Scientist: The surface this minibinder covers includes a short helix and a neighbouring strand of a bacterial tRNA synthetase RNA-binding protein.

The target is: MTVAPASVRVDAWLWAVRVFKTRSAATAACRAGHVKIDGTSVKAAQPVRPGQRVTVRRPGHEQVLEVVQLLTKRVGAPVAAAAYVDHSPPPPPALHAAVPRRDRGAGRPTKKDRREMDRLRGL

The starting binder is: MRLYRRLLRRLRRASPRRAVRLATRFARRYGREFPAFRIVYINAKRALEREVAAYGPGALLAAQRDFKRRIIGFLELSIQLHDEHHHHQ

This is the structural model for those sequences.
Amino acid sequence: MTVAPASVRVDAWLWAVRVFKTRSAATAACRAGHVKIDGTSVKAAQPVRPGQRVTVRRPGHEQVLEVVQLLTKRVGAPVAAAAYVDHSPPPPPALHAAVPRRDRGAGRPTKKDRREMDRLRGL
Amino acid sequence: MRLYRRLLRRLRRASPRRAVRLATRFARRYGREFPAFRIVYINAKRALEREVAAYGPGALLAAQRDFKRRIIGFLELSIQLHDEHHHHQ
């Protein structure tokens, strides 16, 4: 016997899938206007449905999650990862994106690398 | 659940690069039968792609290790939950 919820509040869902660490952080993000459903800012109590896109704005990046499964309880990360499809864009390129960065073995820029980057950026 | 156990055994022995190939083949062959696996695979693949895009090709091995960890974690939990719910049928 299974009963899937007909709807779940967006703040509860974001907490359930581990986008926010606490329920109150999810509620606060909605109140601050950082959460949209299908492009429209929403109140924390706004229900979500499968197929909708939930956008969460964060400093310097954006999470875009397509709802697959409604959850009313917070779940472990492997289950959370099955409840949405992640459409988040990559972080925007920074001035340092052309620098070989924290490459885990060889990543520090040399003097040559820095000069080449300056030339490419016109610095 | 037999297919998940077989994939899990192969993944545990696989290099990170081979783990990506094994999971990709499984998703292509069985993704319609296992929609939750398909979603986790897509998310793990997109996370890998974002990491390499952000930090360059030198991040590939670490991103593949993370991919492998995500897929293994999902399979282990799925098998565990299946086994725990088996006898209430």

Colleague: All structures and binding outcomes here are computational predictions, not measurements. Each variant is compared with the reference, the best design so far.

Scientist: What does the substitution V40Y do?

Colleague: Val40, in the binder's third helix, rests against target Ala81 and Ala82. The variant is predicted to bind worse. It has no reliable placement, perhaps because tyrosine is too bulky here.

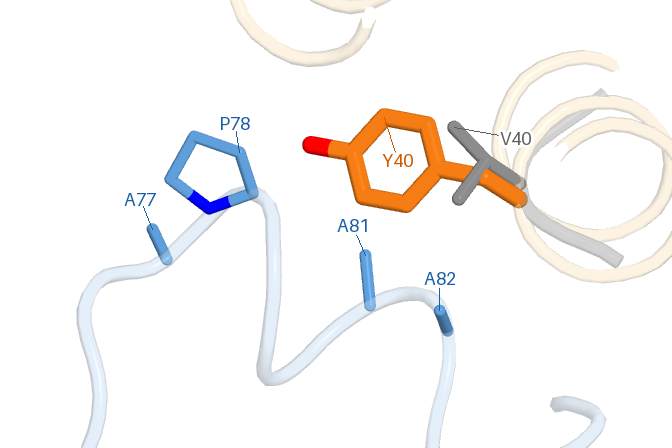
V40Y overlaid on the reference pose, with the old side chain gray, the new one orange, and target Pro78, Ala81 and Ala82 blue. These views use one predicted model apiece and draw its polar contacts as dashes; the discussion ignores those that don't recur across predictions.

Scientist: And F74Y, in the fourth helix?

Colleague: Phe74 grazes target Pro78 and Ala82. With tyrosine, the design is predicted to bind better and becomes the reference. The ring now settles against Pro78, and that closer fit may explain the gain.

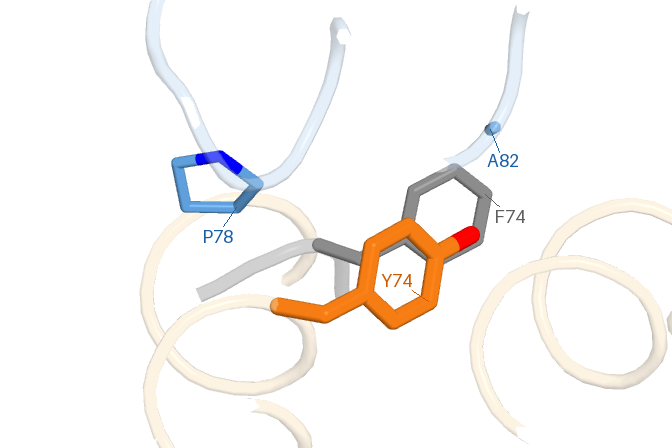
F74Y beside target Pro78 and Ala82.

Scientist: What about I39A?

Colleague: Ile39, in the third helix, contacts target Val68 and Ala82. Predicted binding is far worse. No convincing complex forms, suggesting that this reference needs the larger side chain's hydrophobic contact.

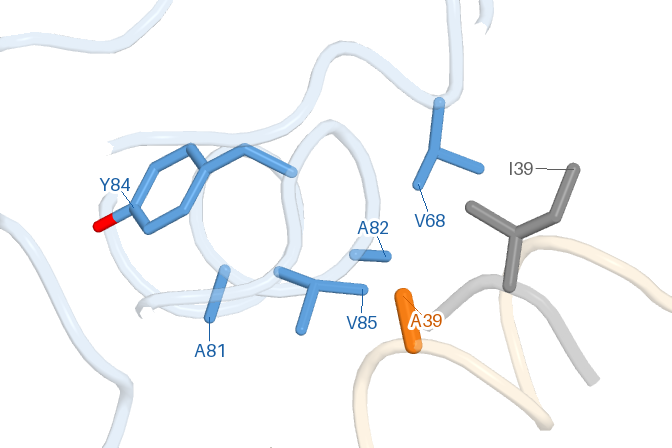
I39A near target Val68, Ala82 and Val85.

Scientist: Suppose V40I, I72R and Y74F come together?

Colleague: Binder Val40 meets target Ala81 and Ala82, Tyr74 meets target Pro78, and Ile72 has no lasting partner. This variant is predicted to bind far worse. Its placement is uncertain, and no single substitution can be blamed.

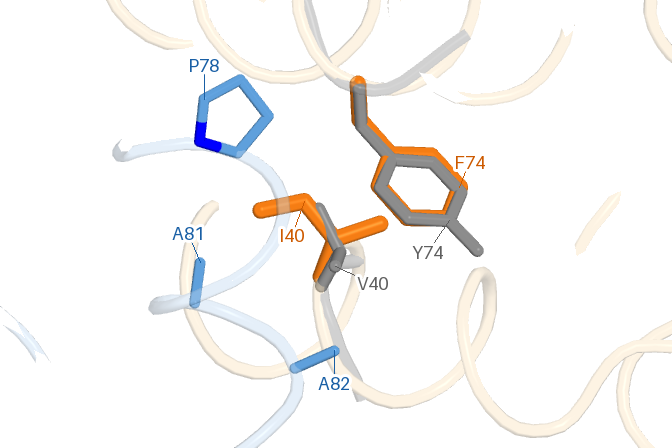
V40I and Y74F overlaid on the reference pose, near target Pro78, Ala81 and Ala82.

Scientist: How do A54W, Y55T and Y74N fare?

Colleague: Binder Ala54, Tyr55 and Tyr74 touch target Pro91, His96 and Pro78, respectively. Far worse binding is predicted, with no dependable pose. Losing two aromatic rings or adding a bulky tryptophan could be responsible.

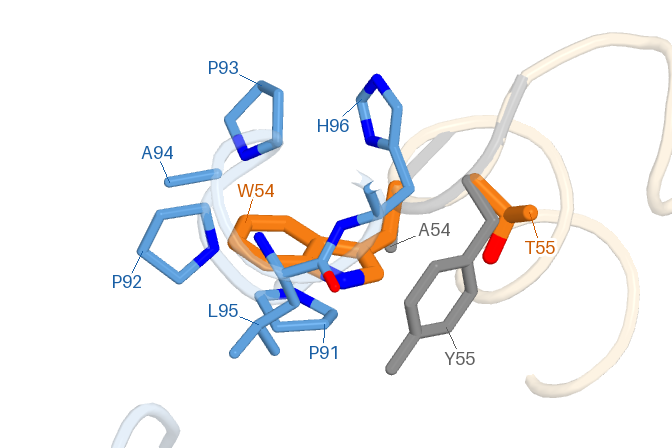
A54W and Y55T overlaid on the reference pose, along target Pro91 through His96.

Scientist: What happens with N43D?

Colleague: Asn43, in the third helix, hydrogen-bonds to the target backbone at Ala81, Tyr84 and Asp86. The variant is predicted to bind far worse and cannot be placed reliably. Asparagine's amide both donates and accepts hydrogen bonds, whereas charged aspartate only accepts, so it probably cannot satisfy the backbone carbonyls.

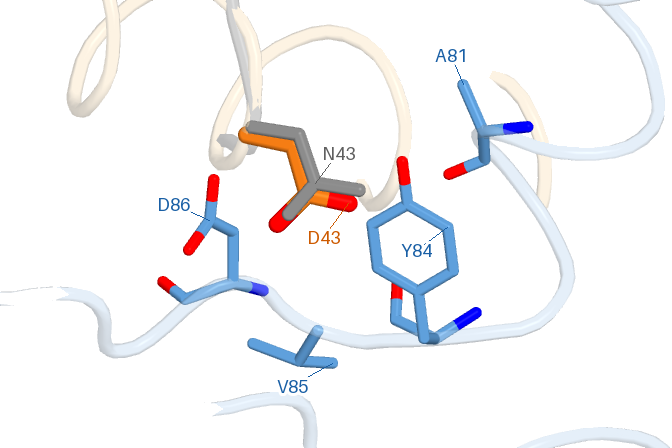
N43D overlaid on the reference pose, with target Ala81, Tyr84 and Asp86.

Scientist: And R17Q, in the second helix?

Colleague: Arg17 has no consistent target partner. Predicted binding is about the same, so arginine stays. The pose shifts, but glutamine finds no partner either.

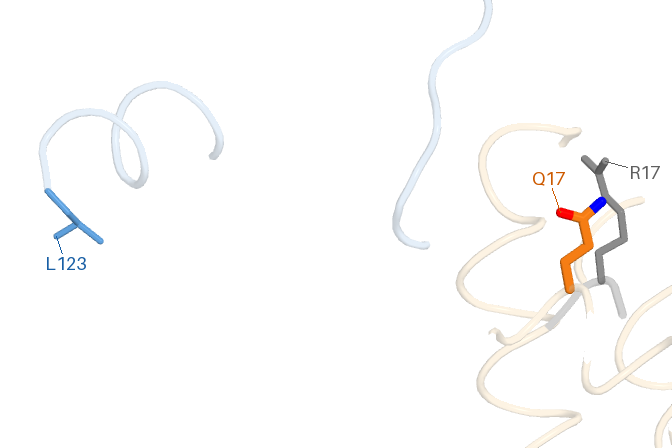
R17Q with target Leu123.

Scientist: What of V40L, Y55F and L77E together?

Colleague: Binder Val40 lies against target Ala81 and Ala82, Tyr55 against His96, and Leu77, in the fourth helix, against Pro78 and Val79. The combination is predicted to bind far worse. Leu40 only brushes the target, Phe55 loses its contact, and Glu77 keeps just Val79. Looser packing may be the cause, although binder Arg50 gains contact with target Pro91.

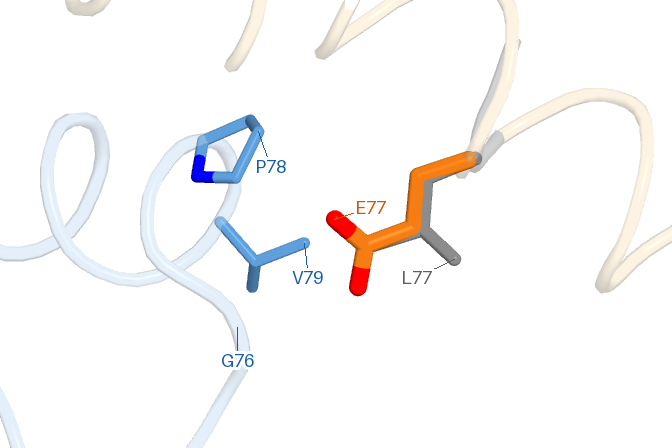
L77E by target Gly76, Pro78 and Val79, with the earlier binder overlaid on the new pose.

Scientist: And I39A, Y74F and L77E?

Colleague: Binder Ile39 touches target Val68 and Ala82, Tyr74 touches Pro78, and Leu77 touches Pro78 and Val79. This variant is predicted to bind far better, and all three substitutions enter the reference.

In a shifted pose, Ala39 still reaches Val68 and Ala82, Phe74 covers Pro78, Val79 and Ala82, and Glu77 hydrogen-bonds to the target backbone at Gly76 and Val79. Some contacts disappear, including binder Arg50's salt bridge to target Asp86. A carboxylate suits the exposed backbone NH groups where a helix begins. Yet each substitution also appears in a losing variant, so the benefit probably depends on their combination in this pose.

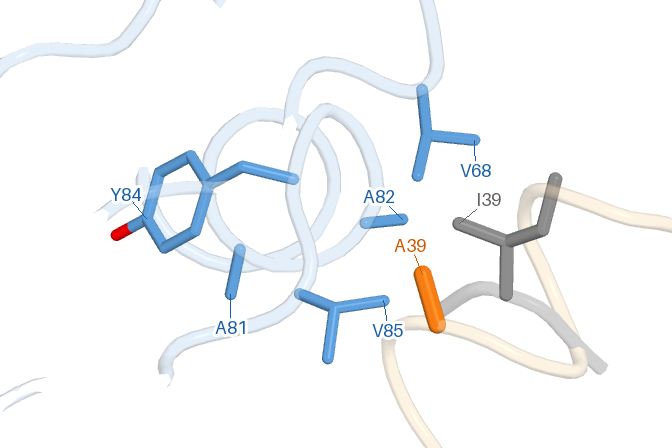
I39A among target Val68, Ala82 and Val85.

Scientist: What does V40I do on its own now?

Colleague: Val40 now contacts only target Ala82. Better binding is predicted, and isoleucine joins the reference. Its extra carbon apparently fills a small gap, restoring contact with Ala81. The earlier loss involving V40I may therefore reflect its companions or the different background.

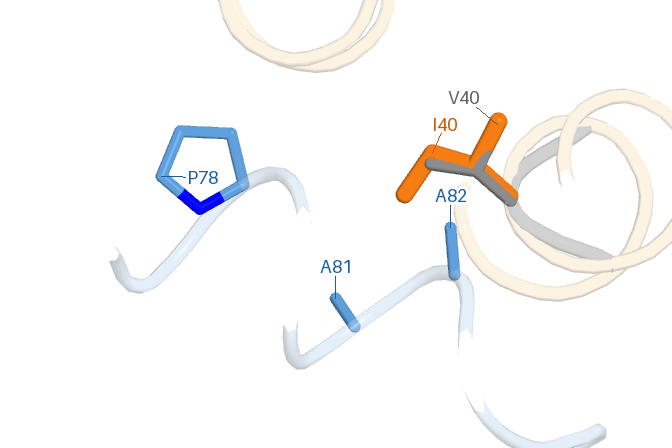
V40I near target Pro78, Ala81 and Ala82, with the earlier binder overlaid on the new pose.

Scientist: How about F74M?

Colleague: Phe74 spans target Pro78, Val79 and Ala82. Methionine is predicted to bind about equally well, and phenylalanine stays. Met74 retains Pro78 and Ala82, suggesting that a flexible hydrophobic chain can replace the ring.

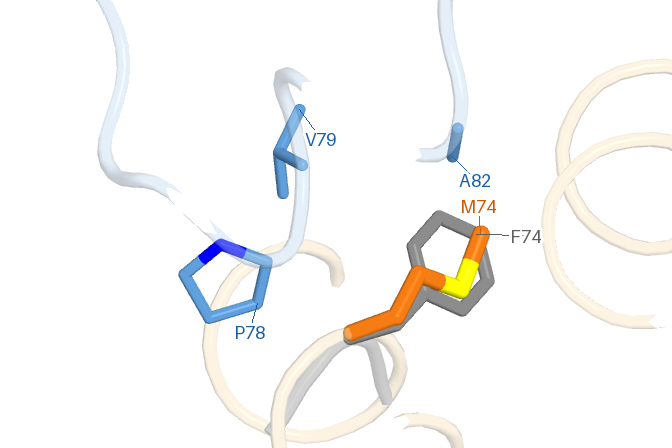
F74M beside target Pro78, Val79 and Ala82.

Scientist: And E77D?

Colleague: Glu77 hydrogen-bonds to the backbone of target Gly76 and Val79. With aspartate, the design is predicted to bind worse. Asp77 touches target Pro78 but loses those bonds, probably because it is one carbon too short.

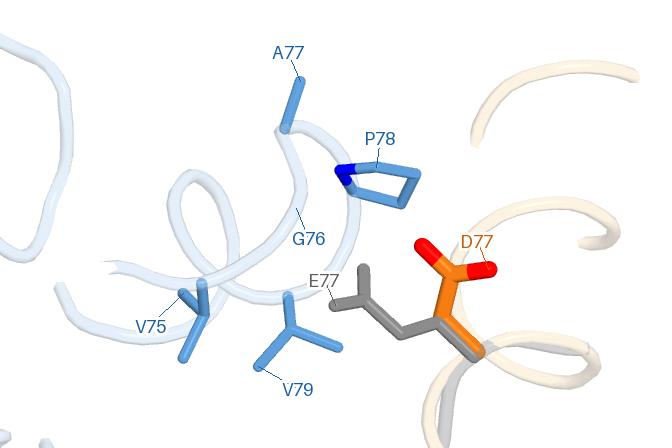
E77D along target Val75 through Val79.

Scientist: What follows from Y55K?

Colleague: Tyr55, ending the third helix, now only skims target His96. Predicted binding is essentially unchanged, and the reference stands. Lysine makes no persistent contact, so this position seems peripheral here.

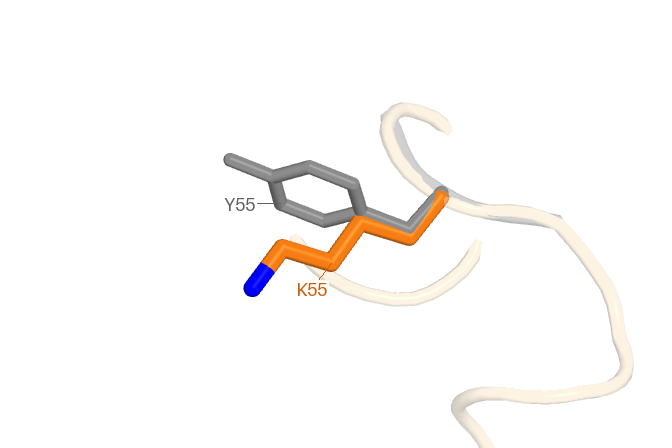
Y55K with the earlier binder overlaid on the new pose and no target residue close enough to draw.

Scientist: What about R28M, G56F and P57L?

Colleague: Binder Arg28 contacts target Leu123 and Pro57 contacts target Pro109, while Gly56, in a loop, has no regular partner. The variant is predicted to bind far worse and lacks a trustworthy pose. Replacing glycine and proline might disrupt the turn into the fourth helix, though R28M could also contribute.

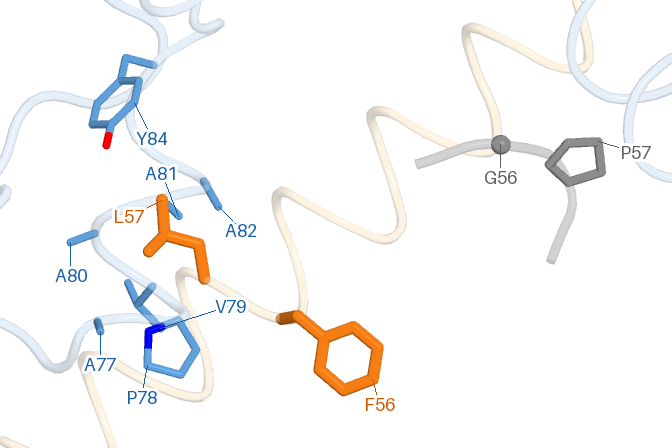
P57L and G56F overlaid on the reference pose, with target Ala77 through Ala82 and Tyr84.

Scientist: And Q64M?

Colleague: Gln64, in the fourth helix, lightly touches target Glu116. The prediction is for similar binding, so glutamine remains. Methionine sits more fully against Glu116, but a nonpolar chain probably gains little beside a charged one.

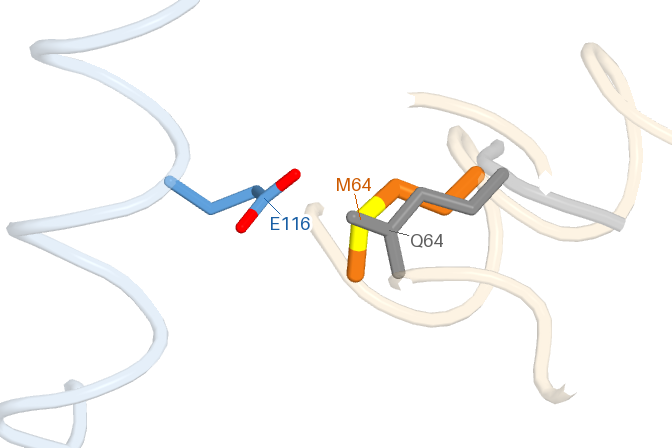
Q64M next to target Glu116.

Scientist: How do R17F, G58S and S78P compare?

Colleague: Binder Arg17 now lies against target Glu116 and the like-charged Lys112. Gly58 has no stable contact, and Ser78 grazes target Val79. Binding is predicted to be worse, so the reference holds.

None of the new residues engages the target steadily, and the pose moves. Binder Glu77 gains contact with target Pro78 but loses its Gly76 hydrogen bond, while Asn43 loses packing with Asp86 and Phe74 with Val79. Proline may distort the helix beside Glu77, but its effect is not isolated.

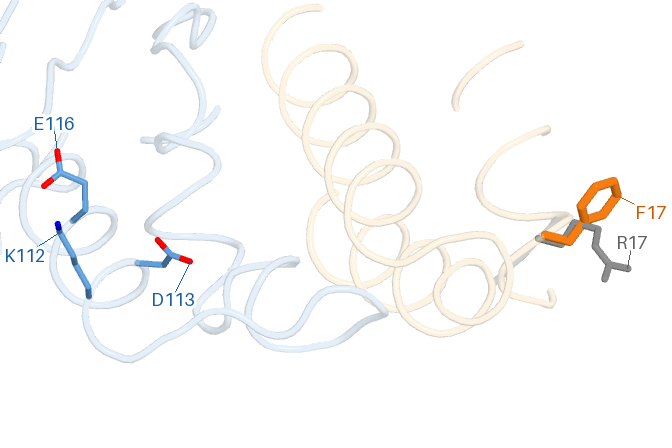
R17F near target Lys112, Asp113 and Glu116.

Scientist: Which design is best overall?

Colleague: The one carrying I39A, V40I and L77E, with Phe74 restored. It is predicted to bind far better than the start, with a confidently modelled interface.

Its sequence is: MRLYRRLLRRLRRASPRRAVRLATRFARRYGREFPAFRAIYINAKRALEREVAAYGPGALLAAQRDFKRRIIGFLEESIQLHDEHHHHQ

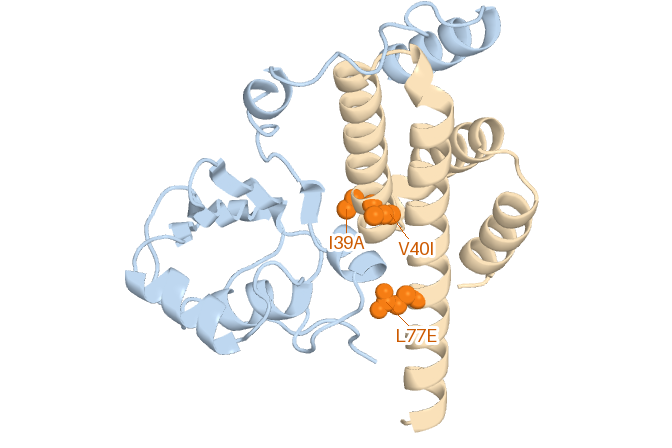
The final complex, with the target pale blue, the binder pale orange and side chains that differ from the start as orange spheres.

Scientist: So what does this target want from a binder?

Colleague: The predictions favor hydrogen bonds to its exposed backbone, surrounded by closely fitted hydrophobic groups. On the binder, that means an amide at Asn43 and glutamate's reach at position 77, the latter together with a small Ala39 and the shifted pose. In that setting, isoleucine suits position 40 against target Ala81 and Ala82, and phenylalanine or methionine suits position 74 over Pro78.

Binder Arg46 and Arg50 add backbone hydrogen bonds, while Val20, Leu48, Val52 and Leu60 cover target Met117 and Leu120, though no variant tests these. The predictions disfavor aspartate at 43 or 77, tyrosine at 40 and, less certainly, proline at 78 or replacing the Gly56 and Pro57 turn.